A nanobody against a Caballeronia glutaredoxin, mutant by mutant

The surface this nanobody covers on its target, a glutaredoxin family protein from Caballeronia, centers on a short helix bearing two leucines and an arginine. An aspartate lies just before the helix, and the patch extends across neighboring strands and loops with a mix of nonpolar and acidic side chains.

Target sequence: MTSASGAPFVLYGRAWCHLCEDMRAELEPIAAHHGKAIEWIDIDEDPLLEARYDERVPVLTLDGVELCQYRLDPRAVYAALGAREP

Starting nanobody: QVQLQESGGGLVQPGGSLRLSCAASGFPFSSAEMYWVRQAPEKGLEWVSTIEAGDGSTYYKDSVKGRFTVSRDNAKNTLYLQMNSLKPEDAAQYYCATLDLSKKPKIYRGQGTQVTVSS

Predicted starting complex, target first:
Amino acid sequence: MTSASGAPFVLYGRAWCHLCEDMRAELEPIAAHHGKAIEWIDIDEDPLLEARYDERVPVLTLDGVELCQYRLDPRAVYAALGAREP
Amino acid sequence: QVQLQESGGGLVQPGGSLRLSCAASGFPFSSAEMYWVRQAPEKGLEWVSTIEAGDGSTYYKDSVKGRFTVSRDNAKNTLYLQMNSLKPEDAAQYYCATLDLSKKPKIYRGQGTQVTVSS
């Protein structure tokens, strides 16, 4: 689903990163329910992104605000969406 | 529109010093994390240094640590790189840069300034 009801979540990660895959999997149903896309960004493709996020991935943002890193924080995600956690 | 203009490059002998400047406009400079990157001929872009907006924390690539100092003057919207004890491997086109992370990441760089180190 590619609903564009607002800016996408941006998930910074790298290849062969199980924490990154875990965060993405946990985020997907929440994003889908709220009509949000998830933009995957491989930090190793740009030296500035690598410098900023090396050893910090995965990092999840919305509208430029970092919501959580390493593990999904559902409270932060729902707060950023302006929604209540079920 | 974001504008970045580097200056201060030139020719120095090994062991010499240069101070690079980057004039910034078109974005809230004082709130922006700023970077120096460099590119030698036929090589990829290489990160050199970062200076954060808030507390002004600085970070350096290991090979320049102790020799280079990044600083900023928020009143003048200017970023600096003091380069001491220059080595031939430091020769490169130097760019200042910033990231716009409000949406999909967008990287802004100036046209760069050339640093040449020759014996």

All structures and outcomes here are computed predictions, not experimental measurements. Residues are numbered sequentially along each chain, without an antibody numbering scheme.

At the start, the binder meets the helix with CDR1, part of CDR3 and the framework residues V37, L45 and W47, which rest on target L48, P47 and A51 respectively. CDR3 also reaches the strands and loops. Each mutant is built on the best design so far and compared with it.

The first mutant combines E33->W in CDR1 with S102->Y in CDR3. Binder E33 forms a salt bridge with target R52, and S102 shares a backbone hydrogen bond with target G64. Is this mutant a weaker or stronger partner for the target?

Result: Weaker, the prediction says. No reliable bound structure emerges, and the loss cannot be assigned to either mutation alone.

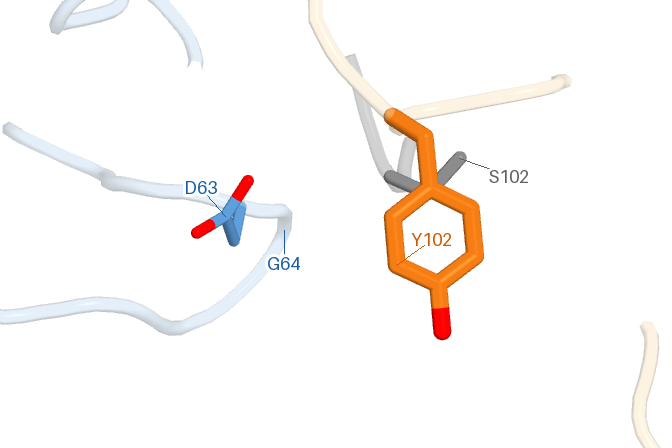
Binder S102->Y near target D63 and G64, with the old side chain gray, the new one orange and target residues blue. Only one of the repeated predictions is pictured each time, with dashes for its possible hydrogen bonds; a bond that most other predictions lack is treated as absent in the text.

In CDR3, binder P105 nestles against target Y12, I41 and L49. Is P105->R an upgrade?

Result: No, a predicted downgrade. The mutant's placement is uncertain, but a long, charged arginine probably suits this largely nonpolar spot poorly, and the loop may miss proline's stiffness.

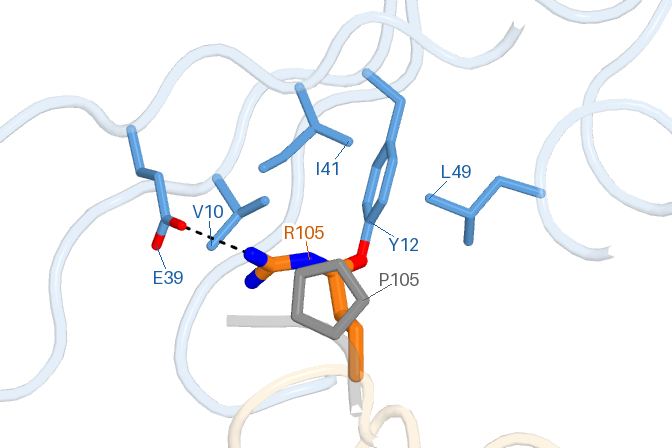
Binder P105->R among target V10, Y12, E39, I41 and L49.

Binder L99, also in CDR3, lies against target L48 and L49. Does L99->D gain or lose affinity for the target?

Result: It loses predicted affinity. There is no dependable structure to inspect, though pressing a carboxylate against two leucines would likely strip away its water and offer nothing in exchange.

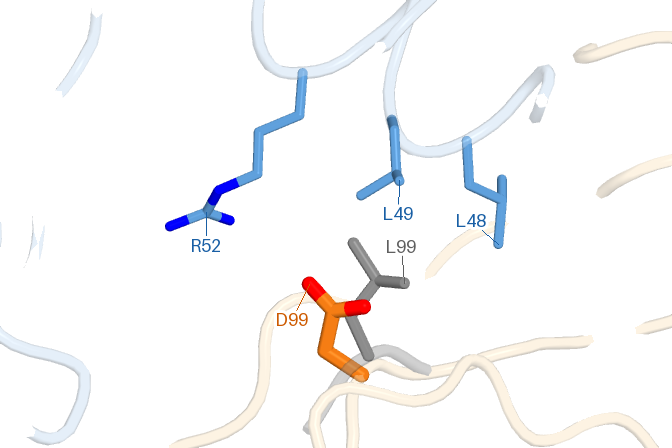
Binder L99->D, overlaid on the earlier design's pose, with target L48, L49 and R52.

Two CDR3 residues make only glancing contact, A97 with target L48 and K103 with target V10 and Y12. Is A97->V together with K103->V an upgrade over the best design so far?

Result: No, it is modelled as a downgrade. The binding arrangement is unresolved, so contacts cannot tell us which valine matters or why.

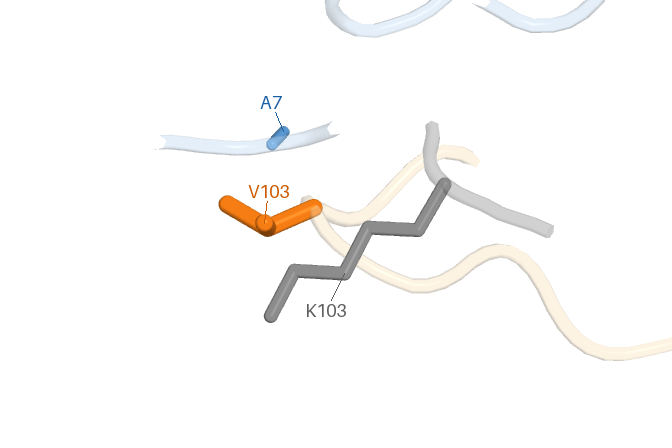
Binder K103->V, overlaid on the earlier design's pose, with target A7.

Suppose K103->G is introduced alone, removing the binder side chain that grazes target V10 and Y12. Is binding predicted to drop?

Result: No, it is predicted to rise sharply, and this becomes the best design so far. G103 still only skims the same residues, so contacts do not explain the gain. Glycine may let CDR3 adopt a backbone shape that is strained with lysine.

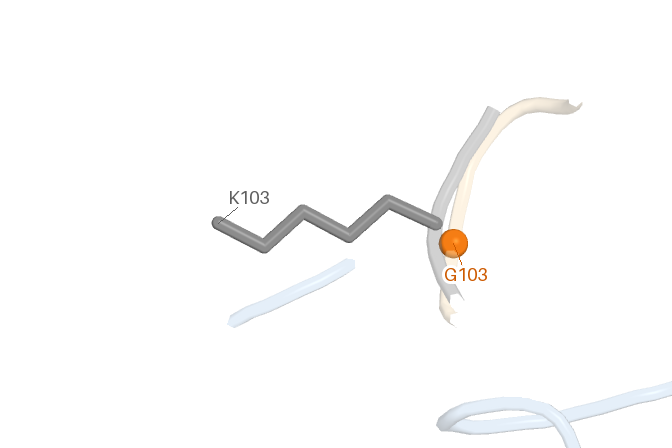
Binder K103->G, with no target residue close enough to draw.

Back in CDR1, binder Y35 leans on target L48. Could Y35->I cost the binder some of its grip?

Result: Yes, the predicted grip loosens greatly. No convincing complex forms in the model. Isoleucine is hydrophobic, but it probably cannot replace the reach and broad face of the aromatic ring.

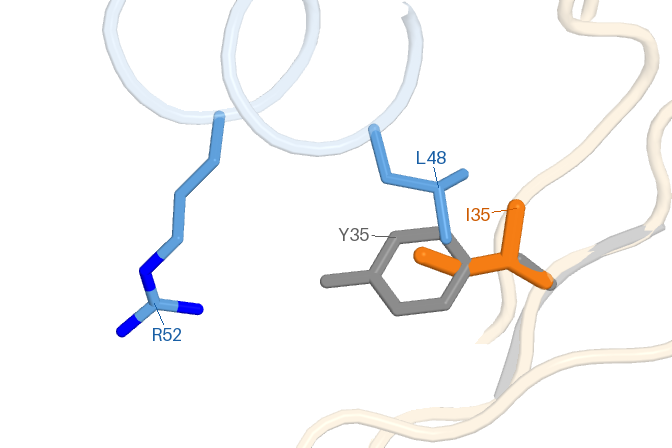
Binder Y35->I, overlaid on the earlier design's pose, with target L48 and R52.

Binder L101 in CDR3 rests against target R52. Does L101->Y make a weaker or stronger partner?

Result: Far weaker, by prediction. The mutant cannot be placed with confidence. Tyrosine often stacks well on arginine, but here the larger ring may lack room.

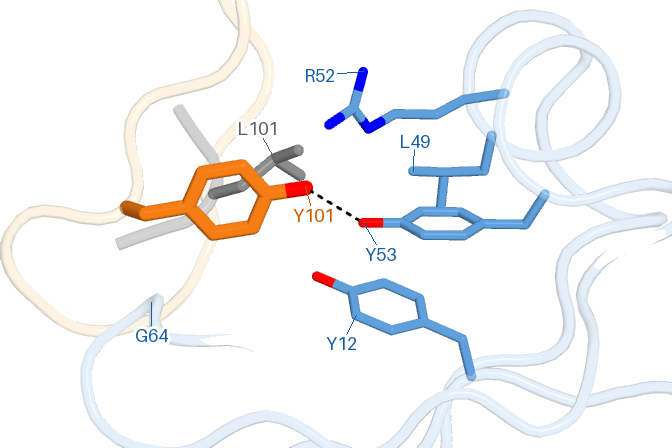
Binder L101->Y with target Y12, L49, R52, Y53 and G64.

Toward the end of CDR3, binder I107 sits against target D46. Is I107->P an upgrade?

Result: No, a large computed downgrade. P107 still meets D46, while target L48 gains contact with binder A97 and loses it with V37. These shifts hardly explain so large a loss; proline may constrain the backbone unfavorably.

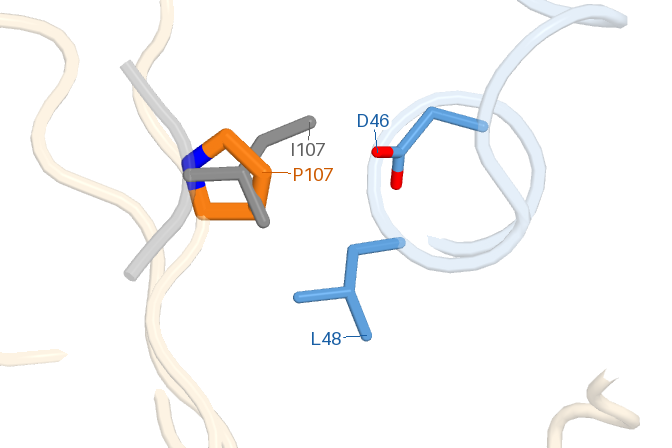
Binder I107->P beside target D46 and L48.

The next mutant pairs E33->D, shortening the binder residue that bridges to target R52, with I107->S, replacing the one against target D46. Does it gain or lose affinity?

Result: It gains predicted affinity, and both mutations join G103 in the best design so far. D33 keeps the salt bridge, S107 hydrogen bonds to D46, and target L48 trades binder V37 for A97. A hydroxyl seems a more natural neighbor for aspartate than a hydrocarbon does, but neither mutation can take the credit alone.

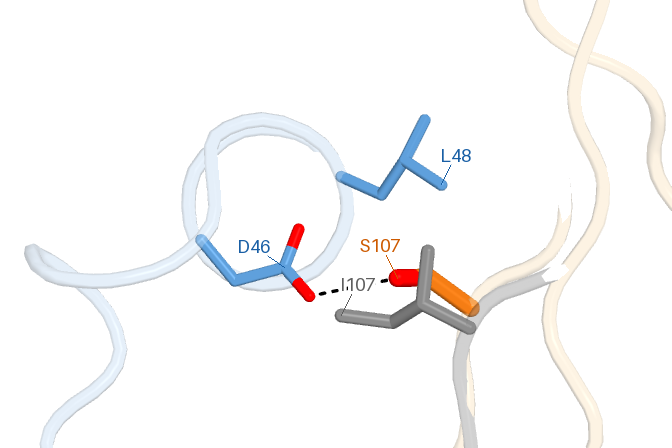
Binder I107->S beside target D46 and L48.

Binder A97, at the base of CDR3, now presses on target L48. Is A97->I an upgrade over the best design so far?

Result: No, it is a steep predicted downgrade. I97 still touches L48, binder V37 rejoins it, and binder Y35 gains a hydrogen bond to target R52. However, binder L99 loses target L49, and S107 loses its bond to target D46. The extra bulk may nudge the interface out of register.

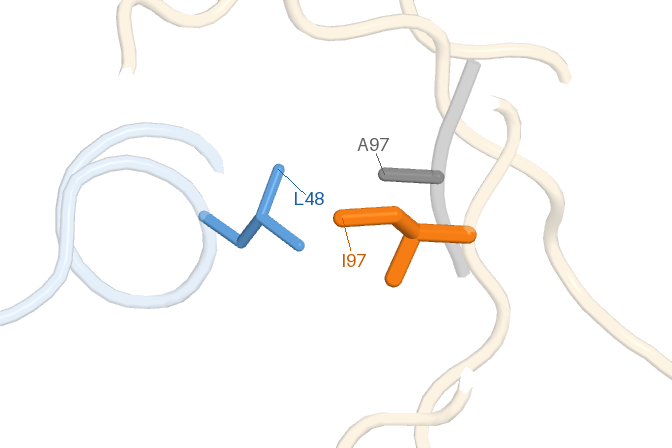
Binder A97->I next to target L48.

Binder K104 in CDR3 lies along target E39 and forms a salt bridge with it. If K104->N is introduced, is binding predicted to drop?

Result: Yes, it is predicted to drop. N104 stays in contact with E39, but the salt bridge disappears, apparently with nothing to make up for it.

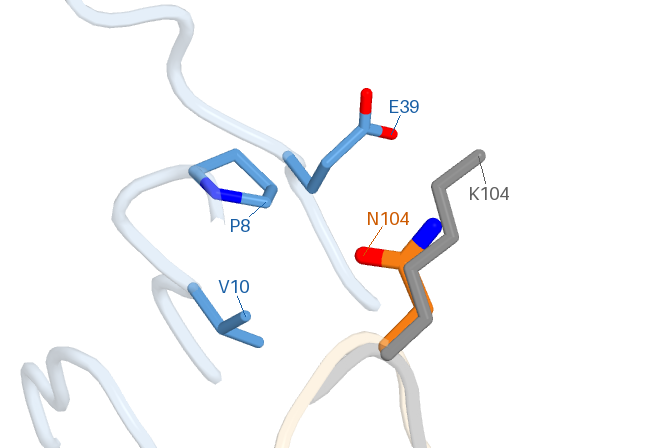
Binder K104->N with target P8, V10 and E39.

In CDR1, binder D33 pairs its charge with target R52. Could D33->W cost the binder some grip?

Result: No, the modelled grip stays about as before, and D33 is retained. W33 lies against R52, while binder L101 loses its contact there. A broad ring against arginine may roughly compensate for the salt bridge.

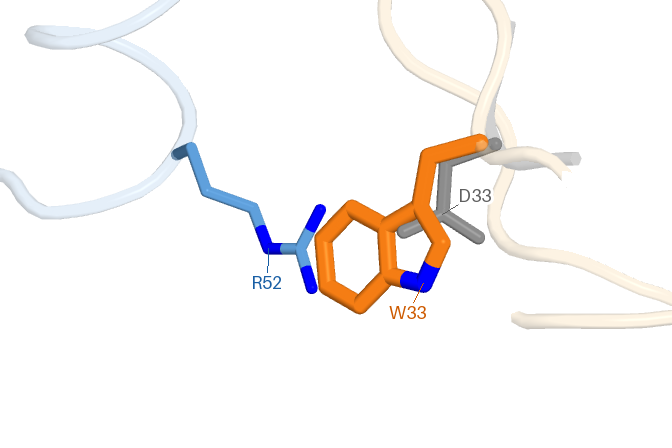
Binder D33->W beside target R52.

The mutation K104->I puts a branched hydrocarbon in place of the binder lysine that bridges to target E39. Is this mutant a weaker or stronger partner?

Result: Stronger, in the prediction, and I104 enters the best design so far. It touches both E39 and target P8. The added nonpolar contact plausibly more than repays the lost salt bridge, something asparagine does not offer.

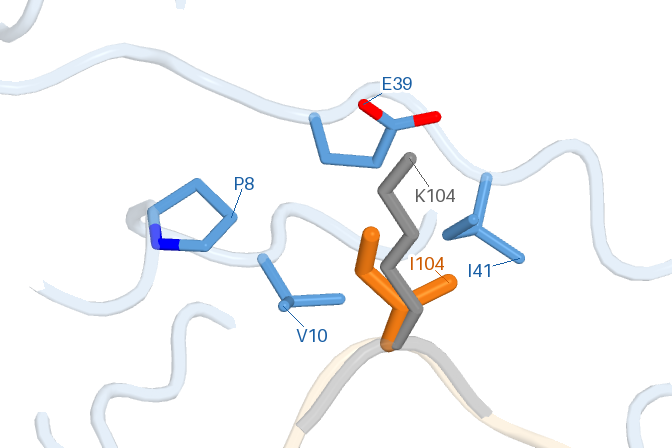
Binder K104->I with target P8, V10, E39 and I41.

In CDR3, binder T98 brushes target L48, and S107 hydrogen bonds to target D46. Is T98->Y plus S107->Y an upgrade?

Result: No, a major predicted downgrade. Y98 makes no lasting target contact. Y107 keeps the hydrogen bond and spreads over target D46, L48 and L49, while binder V37 replaces A97 against L48. The two rings may disturb how the loop sits, though their effects cannot be separated.

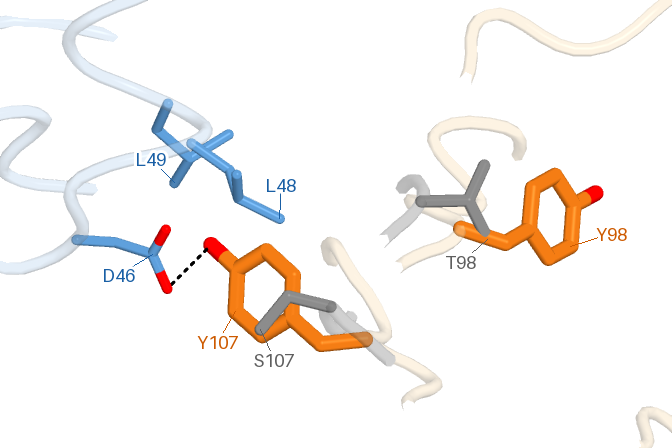
Binder S107->Y and T98->Y with target D46, L48 and L49.

Binder S102 holds target G64 through a hydrogen bond between their backbones. Does S102->M gain or lose affinity?

Result: It loses a great deal of predicted affinity, leaving no trustworthy bound structure. A backbone bond does not itself require serine, but a small side chain may permit the close approach. That would also fit the earlier mutant containing S102->Y.

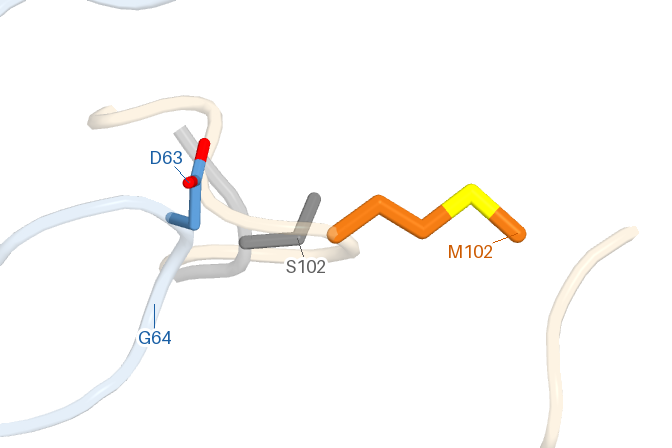
Binder S102->M near target D63 and G64.

The mutation Y35->Q swaps the CDR1 ring resting on target L48 for a flexible amide. Is it an upgrade over the best design so far?

Result: No, it is computed to be a severe downgrade, with no settled binding position. Since nonpolar and polar replacements both fare badly, tyrosine's size and shape probably matter.

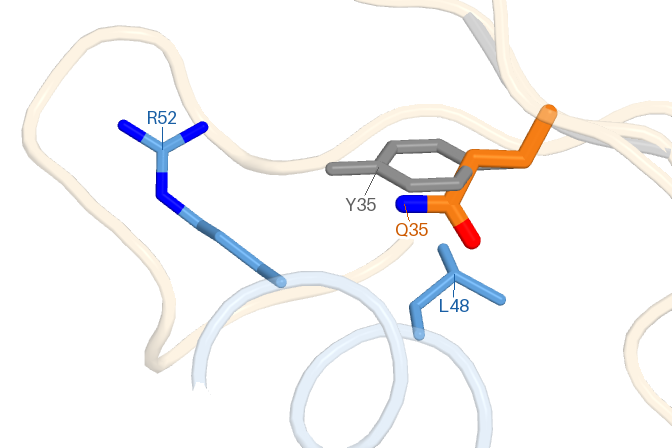
Binder Y35->Q, overlaid on the earlier design's pose, with target L48 and R52.

Assume L101->D places a negative charge where the binder's leucine meets target R52. Is binding predicted to drop?

Result: No, it is predicted to stay about level, so L101 remains. D101 forms a salt bridge with R52 and a hydrogen bond with target Y53, and binder L99 now reaches R52 too. The cost of pulling aspartate out of water may cancel these gains.

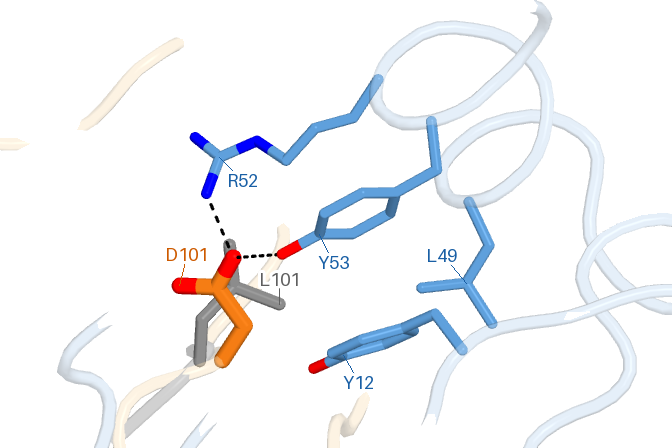
Binder L101->D with target Y12, L49, R52 and Y53.

Another mutant combines T98->P, where the binder lightly touches target L48, with S107->R, where it hydrogen bonds to target D46. Could the pair cost the binder some grip?

Result: Yes, the expected grip loosens markedly, and the complex is too uncertain to read. Arginine could in principle pair with D46, but its bulk, proline's backbone constraint or both may upset CDR3.

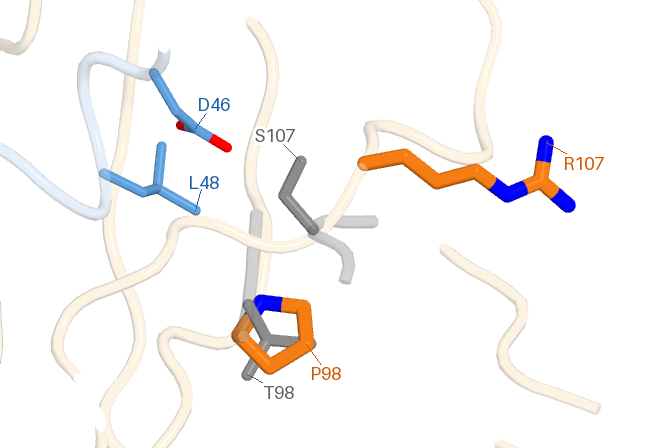
Binder S107->R and T98->P, overlaid on the earlier design's pose, with target D46 and L48.

On its own, T98->W puts a large ring in place of the binder threonine that skirts target L48. Is this a weaker or stronger partner?

Result: Neither, as far as the prediction shows, and T98 stays. W98 also makes only faint contact with L48, suggesting that the side chain points mostly away from the interface.

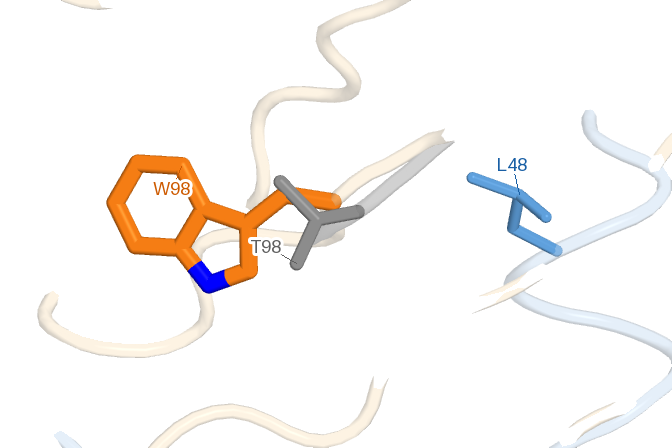
Binder T98->W near target L48.

The best design overall carries E33->D, K103->G, K104->I and I107->S. It is predicted to bind far better than the start, with a confidently modelled interface.

Final sequence: QVQLQESGGGLVQPGGSLRLSCAASGFPFSSADMYWVRQAPEKGLEWVSTIEAGDGSTYYKDSVKGRFTVSRDNAKNTLYLQMNSLKPEDAAQYYCATLDLSGIPKSYRGQGTQVTVSS

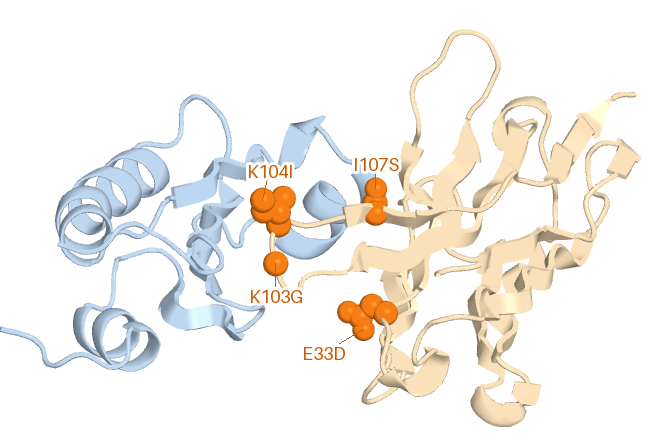
The whole final complex, with the target pale blue, the binder pale orange and side chains that differ from the start as orange spheres.

What does this target want from a binder? The predictions favor a closely fitted, largely nonpolar surface around target L48 and L49: an aromatic Y35, a small A97, and L99 and P105, with framework L45 and W47 covering target P47 and A51. They disfavor removing the ring at binder position 35, adding bulk at 97, or introducing the charged residues tried at 99 and 105.

Around target R52 there is more freedom. Binder position 33 accepts an acid or tryptophan, and 101 accepts leucine or aspartate, though not tyrosine. Along the rest of CDR3, the predictions favor a small serine at 102 for the backbone bond to target G64, glycine at 103, and isoleucine at 104 against target P8 and E39. Serine at 107, favored in combination with D33, gives target D46 a hydrogen bond partner. Proline at 107 and larger side chains at 102 are best avoided.